Biochemist: The target is a bacterial NADP-dependent oxidoreductase domain-containing protein, possibly just one domain of it: MEKIRLGRTGLMVSRSGFGAIPIQRLDKAEAGRLLPKAYESGINFFDTARSYTDSEEKIGLALADVRGEILLATKGKGENRKKVLEDLEMSLRLLRTDYVDLLQIHNLKAPLDPEEPDGAYQGLLAAREKRMTRFIGMTTHRLDVALEAAASGLYDTVQFPLSMISAEKDLGLIAA

The starting design is a 65-residue minibinder: MDDDYRYDIQLLFGKDEKGKKKILVIAYEESKKGPEPIEDAEWDPSKNVVHIKFPSGRKLTIRLN

Predicted structure:
Amino acid sequence: MEKIRLGRTGLMVSRSGFGAIPIQRLDKAEAGRLLPKAYESGINFFDTARSYTDSEEKIGLALADVRGEILLATKGKGENRKKVLEDLEMSLRLLRTDYVDLLQIHNLKAPLDPEEPDGAYQGLLAAREKRMTRFIGMTTHRLDVALEAAASGLYDTVQFPLSMISAEKDLGLIAA
Amino acid sequence: MDDDYRYDIQLLFGKDEKGKKKILVIAYEESKKGPEPIEDAEWDPSKNVVHIKFPSGRKLTIRLN
Repeated sequence: MEKIRLGRTGLMVSRSGFGAIPIQRLDKAEAGRLLPKAYESGINFFDTARSYTDSEEKIGLALADVRGEILLATKGKGENRKKVLEDLEMSLRLLRTDYVDLLQIHNLKAPLDPEEPDGAYQGLLAAREKRMTRFIGMTTHRLDVALEAAASGLYDTVQFPLSMISAEKDLGLIAA
Repeated sequence: MDDDYRYDIQLLFGKDEKGKKKILVIAYEESKKGPEPIEDAEWDPSKNVVHIKFPSGRKLTIRLN
């Protein structure tokens, strides 16, 4: 598995991450068993979201003592600058950390206007400037939105569900 | 949210510090004991396919055109 060195900690990012959607179905005790087991198996990238009910809290409780050895990604709604920052502040509290490694705007249905002073993209920039996140990105279920985001150069990451693709042609993002 | 997907797979597209394209596979395999992390994943840029190995031993290959 290819890995990426993380700064002065020397941490390597696994080529796979653990998504937190199924954590919603677990109680806190079950999550407290599963998440450390995933970490011990070599997963060091954990992806959650404000909309995943209490999964951020479960991750924070289970993995707080290894924060420096993992990467955390979370997501918030792309309503506006203020809401992006408010969602992130709640995420940081629940994750028991001062920062995440990746903040993404969740499930965009149309491109963001990066020039809007109170827009959600400016919220991502503010979060990065304040060092509340290291990287910024977006997720979408719409291929056209994903392609435009990738072409824009505005984001460090773009996330797209494979189950929505149903075929390989939908991932022109990589060719671009 | 109840989910029966064996292949609930998200692809995170990005670039490293040198501008090289990277894909991170975010997924899990549902097992009798609940969700488990996948064992390995690899993007082959020459054929533009993603190979995924599940802890059950099953494999999945996905073409990205």

How does it sit?

Structural biologist: Every structure and binding outcome here is computed, not measured. The binder's first strand pairs with the backbone of target V158, F160 and L162, and its second with target R15 and G17. Binder L12, L24 and I26 gather around target F45.

Biochemist: What happens with the binder edits A27G and A41S?

Structural biologist: A27, in the second strand, makes a backbone hydrogen bond with target G17, while A41, in the third, grazes target R15 and S16. Predicted affinity rises, making this variant the running best. G27 adds a backbone bond to target G19, and S41 hydrogen-bonds to target R15 and S16, though binder E42 loses its salt bridge to that arginine. Glycine may let the strand settle closer, and serine supplies a hydroxyl, so either could contribute.

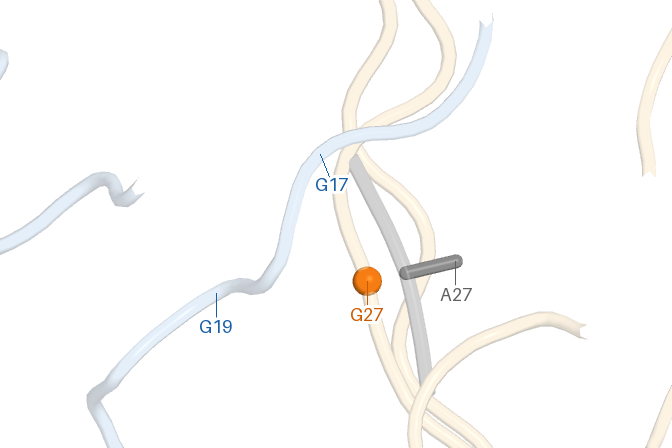
A27G is shown beside target G17 and G19, with the old side chain gray, the new residue orange and the target blue. Here and below, any dashes link polar atoms that lie close in one sampled model; the text goes by what most predictions agree on, which may be fewer bonds.

Biochemist: What about P35A and R63Q?

Structural biologist: Loop residue P35 rests against target P22, L26 and L34, while R63, in the fifth strand, has no consistent partner. Predicted binding is reduced, so neither edit stays. The binder cannot be placed reliably, but losing proline's rigidity and nonpolar surface is a plausible cause.

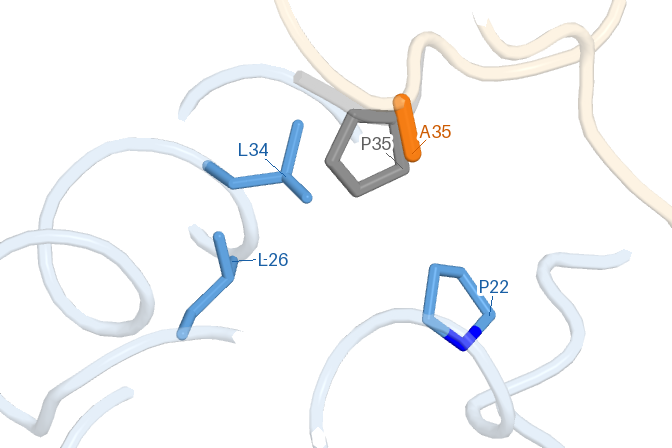
P35A is shown with target P22, L26 and L34.

Biochemist: And Q10R with K21L?

Structural biologist: Q10, in the first strand, lies against target Q159 and P161, and K21, in the second, makes no lasting contact. Predicted binding is essentially unchanged, and the running best stands. R10 keeps the same neighbors, perhaps because its long stem substitutes for glutamine's. Binder D40 loses a salt bridge to target R15.

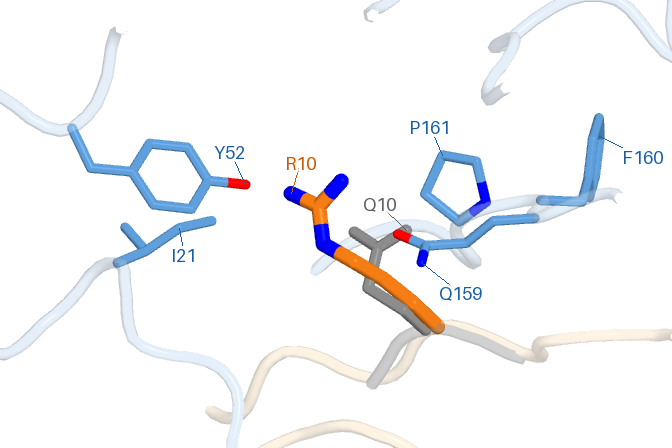
Q10R appears near target Q159, F160 and P161.

Biochemist: How do I26Y and G27Y fare?

Structural biologist: I26 touches target G17, F45 and D47, beside the bonds from binder G27 to target G17 and G19. The modelled interaction gets much weaker, and both edits are dropped. No dependable arrangement emerges, possibly because two bulky rings cannot fit where the backbones meet so closely.

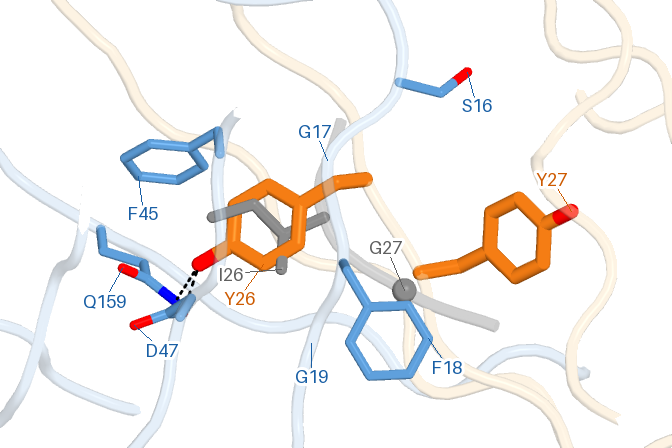
I26Y and G27Y are drawn with target G17, G19, F45 and D47.

Biochemist: What about I26V with P35W?

Structural biologist: These alter the isoleucine beside target F45 and the proline against target P22, L26 and L34. Predicted affinity falls sharply, so the running best holds. The placement is uncertain. Valine might leave a gap, or tryptophan might crowd the loop's contact site.

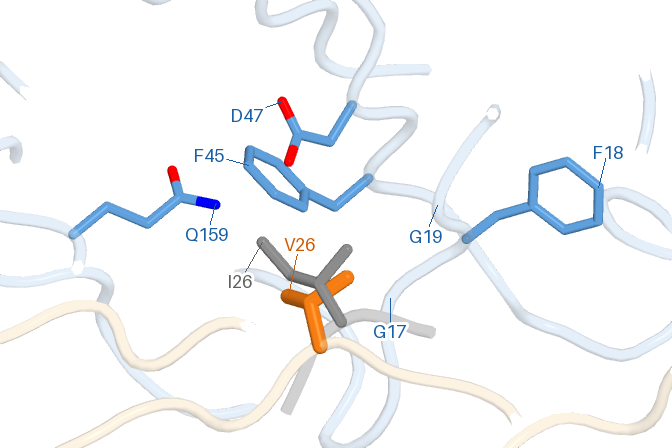
I26V is shown beside target G17, F45 and D47.

Biochemist: And I26R with S41Q?

Structural biologist: I26 meets target G17, F45 and D47, and S41 bonds to target R15 and S16. The pair is computed to be unfavorable and is set aside. R26 retains only target F45, and Q41 merely brushes target R15. The binder shifts, gaining contacts around target M164 to S166 while its L12 leaves target F45, L102 and T157. The longer side chains probably fit the original seating poorly.

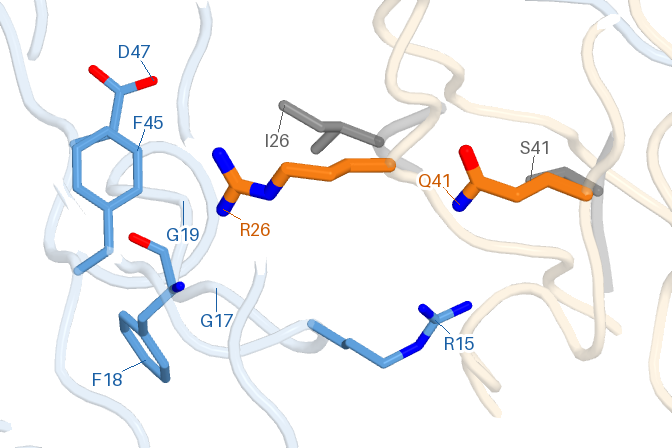
I26R and S41Q appear with target R15, F45 and D47, the old binder laid onto the new pose.

Biochemist: What do G14A and K15L do?

Structural biologist: Both are in the first strand, where G14 skims target D156 and K15 has no regular partner. The modelled interaction gets stronger, and both edits join the running best. A14 touches target L6, and L15 makes a backbone bond with target R8. Binder L11, L12 and F13 gain packing, although binder L24 and V25 lose contacts with target R15. The pair may steady the first strand and extend its pairing.

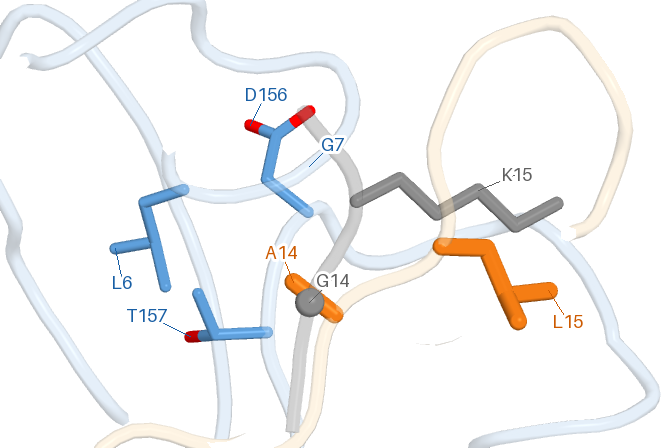
G14A and K15L are shown with target L6, G7, D156 and T157.

Biochemist: How about Q10D and K21P?

Structural biologist: Q10 still meets target Q159 and P161, while K21 just reaches target A176. Predicted binding is about the same, so neither is kept. D10 hydrogen-bonds to target Q159 and adds contact with target F160, but sits near the negative target D47. That repulsion, with some packing lost at binder L12 and F13, may cancel the gain.

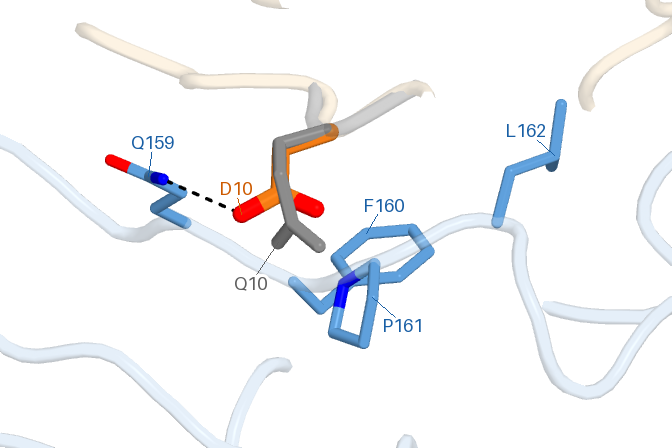
Q10D is drawn beside target Q159, F160 and P161.

Biochemist: And D16E with L64A?

Structural biologist: D16, ending the first strand, touches target G7, and L64, in the fifth, lightly meets target I165. Predicted affinity falls, and the variant is discarded. E16 keeps its contact, while A64 has no stable one. Elsewhere, binder L15 gains contacts, and binder L12 and Y28 each lose some packing. These mixed changes don't clearly explain the result.

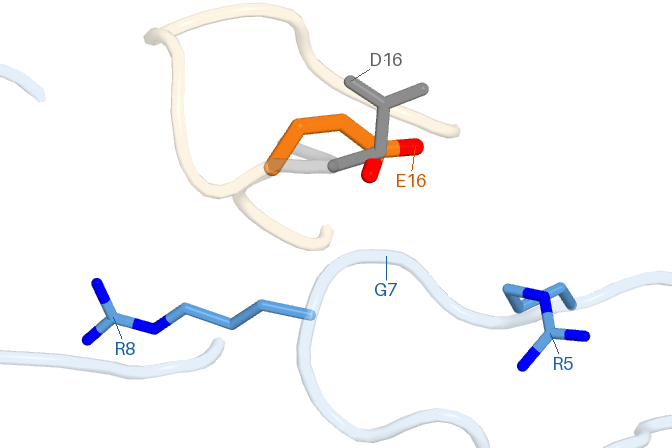
D16E appears with target R5, G7 and R8.

Biochemist: What comes of L24Q and Y28W?

Structural biologist: In the second strand, L24 contacts target V13, S16 and F45, and Y28 contacts target F18, I21 and P22. Predicted binding is greatly improved, giving a new running best. Q24 stays against target V13 and F45 and hydrogen-bonds to the backbone of target S14. W28 covers target G19, I21 and P22, and binder V25 regains its backbone bond to target R15. Glutamine may suit a partly polar site while tryptophan offers a broader face, but their shares aren't separated.

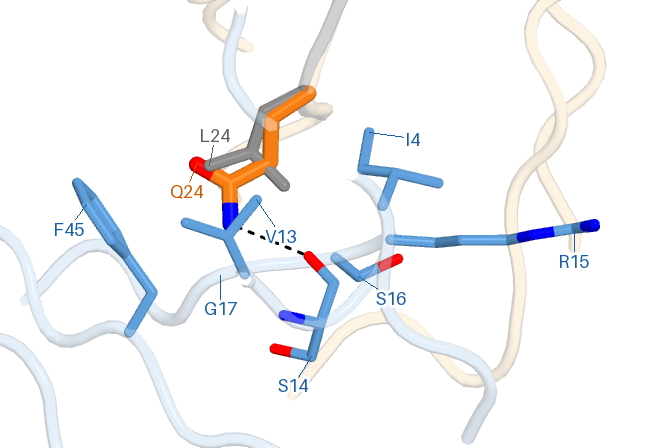
L24Q is shown among target V13, S14, S16 and F45.

Biochemist: What about L11M and L12D?

Structural biologist: L11 pairs with target F160, and L12 nestles among target L6, F45, L102, T157 and Q159. This variant is computed to be strongly unfavorable and isn't kept. There is no trustworthy structure to inspect, but burying aspartate's charge in a largely nonpolar pocket is the likelier problem.

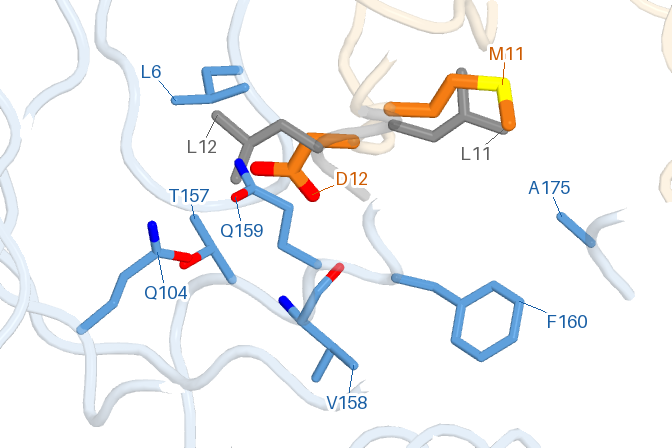
L11M and L12D are drawn with target L6, T157, Q159 and F160.

Biochemist: And Q10D with Q24L?

Structural biologist: Q10 adjoins target Q159 and P161, and Q24 touches target V13 and F45 while bonding to target S14. The modelled interaction gets weaker, so both glutamines stay. D10 again bonds to target Q159 near target D47. L24 lacks the bond to target S14, and binder V25 and S41 lose bonds to target R15 and S16, respectively. Since the earlier variant containing Q10D made little difference, losing Q24 is the more probable cause.

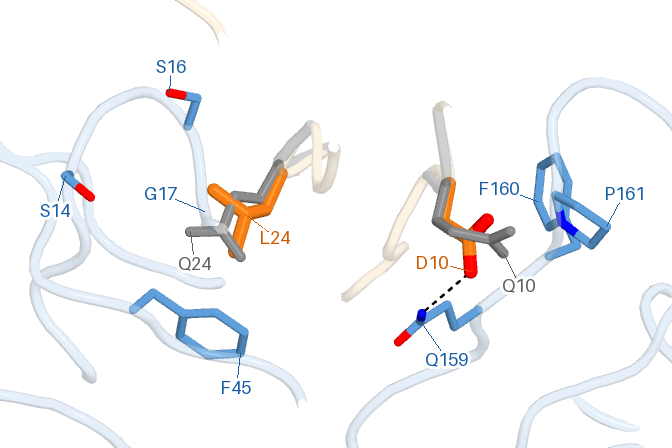
Q10D and Q24L appear with target S14, F45, Q159 and P161.

Biochemist: How do Y7E and I38S turn out?

Structural biologist: Y7, in the first strand, grazes target K169, and loop residue I38 leans on target S16. Predicted affinity falls steeply, leaving the running best in place. The binder's position is unresolved, and those modest contacts don't explain the drop. Losing two large side chains might disturb its own fold.

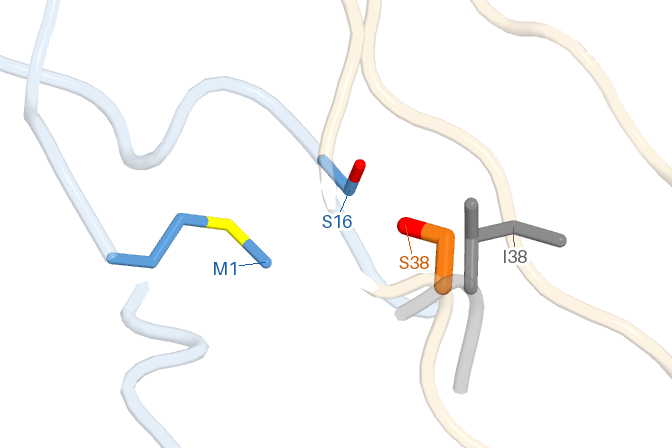
I38S is shown with target M1 and S16, the variant laid onto the earlier pose.

Biochemist: What about Q10L and E30D?

Structural biologist: Q10 sits against target Q159 and P161, and loop residue E30 forms a salt bridge with target R25. Predicted binding is greatly reduced, and neither edit carries forward. Yet both new residues keep those contacts. Binder L11 loses packing against target F160, and binder R6 is no longer near target R25, but the contacts don't account for so large a loss.

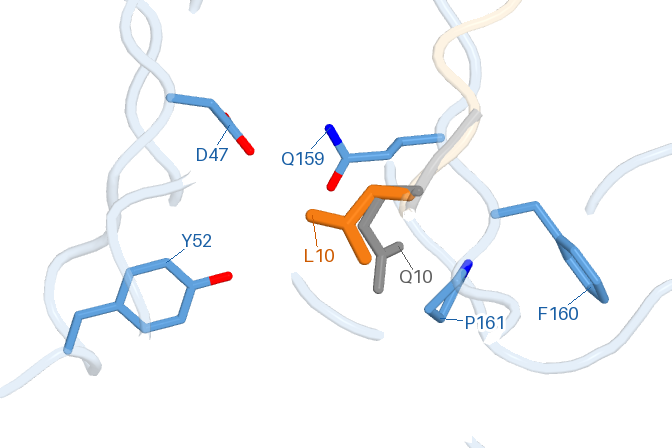
Q10L is drawn near target D47, Y52, Q159 and P161.

Biochemist: And F13D with I62M?

Structural biologist: F13 pairs with and rests against target V158, while I62, in the fifth strand, touches target L162. The modelled interaction gets far weaker, so both are left out. No reliable complex is predicted. Aspartate is a poor strand former and removes an aromatic surface, which may be the cause, though I62M could contribute.

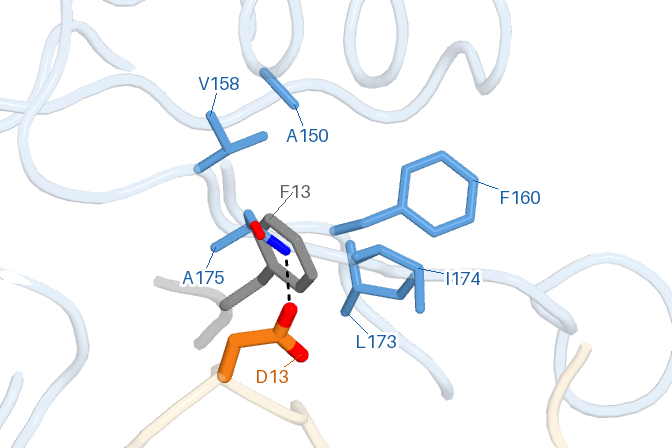
F13D appears beside target V158, F160, L173 and I174.

Biochemist: What happens with I9V and L60F?

Structural biologist: I9, in the first strand, pairs with and touches target L162, and L60, in the fifth, meets target K169. Predicted binding is roughly unchanged, and the running best remains. V9 preserves its contacts, while F60 meets target L171 instead. Both edits retain nonpolar character, which may explain the tolerance.

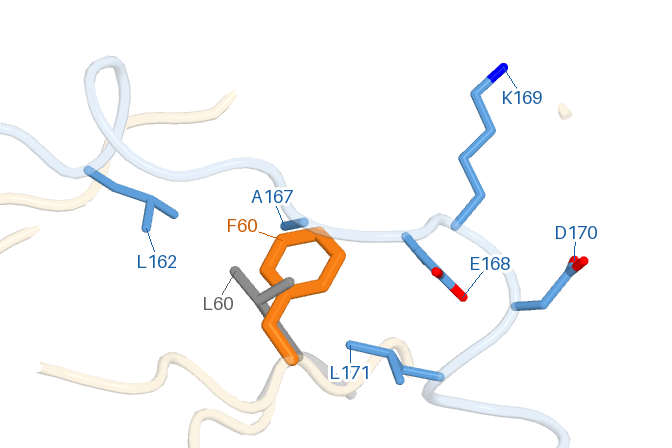
L60F is shown with target L162, K169 and L171.

Biochemist: Which design is best overall?

Structural biologist: The one carrying G14A, K15L, L24Q, A27G, Y28W and A41S, with a confidently modelled interface and predicted binding greatly improved over the start: MDDDYRYDIQLLFALDEKGKKKIQVIGWEESKKGPEPIEDSEWDPSKNVVHIKFPSGRKLTIRLN

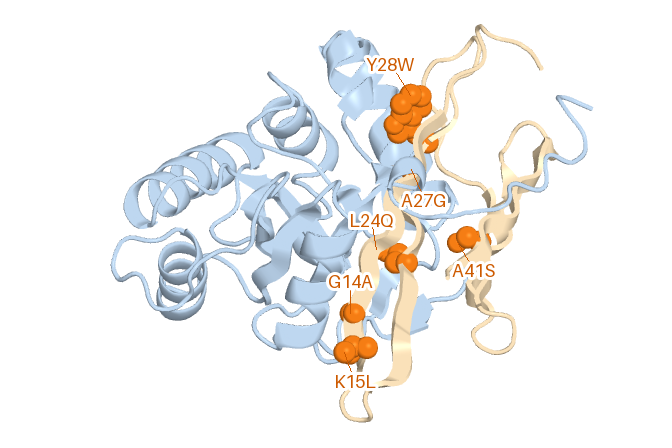
The final complex shows the target in pale blue and the binder in pale orange, with side chains that differ from the start as orange spheres.

Biochemist: So what does this target want from a binder?

Structural biologist: The predictions favor two strands paired with the target's backbone. Along the binder's first strand, they favor nonpolar residues at 9, 11, 12 and 13, with L12 in the pocket by target F45, followed by A14 and L15. Along the second, they favor a hydrogen-bonding glutamine at 24, isoleucine at 26, tiny glycine at 27 and a broad aromatic at 28. Binder P35 adds nonpolar contact, and S41 a small polar anchor.

They disfavor variants with aspartate at binder 12 or 13, bulky rings at 26 and 27, or replacements for P35. Keeping binder Y7, Q10, E30 and I38 also looks prudent. Because the edits come in pairs, each single-position preference remains an inference.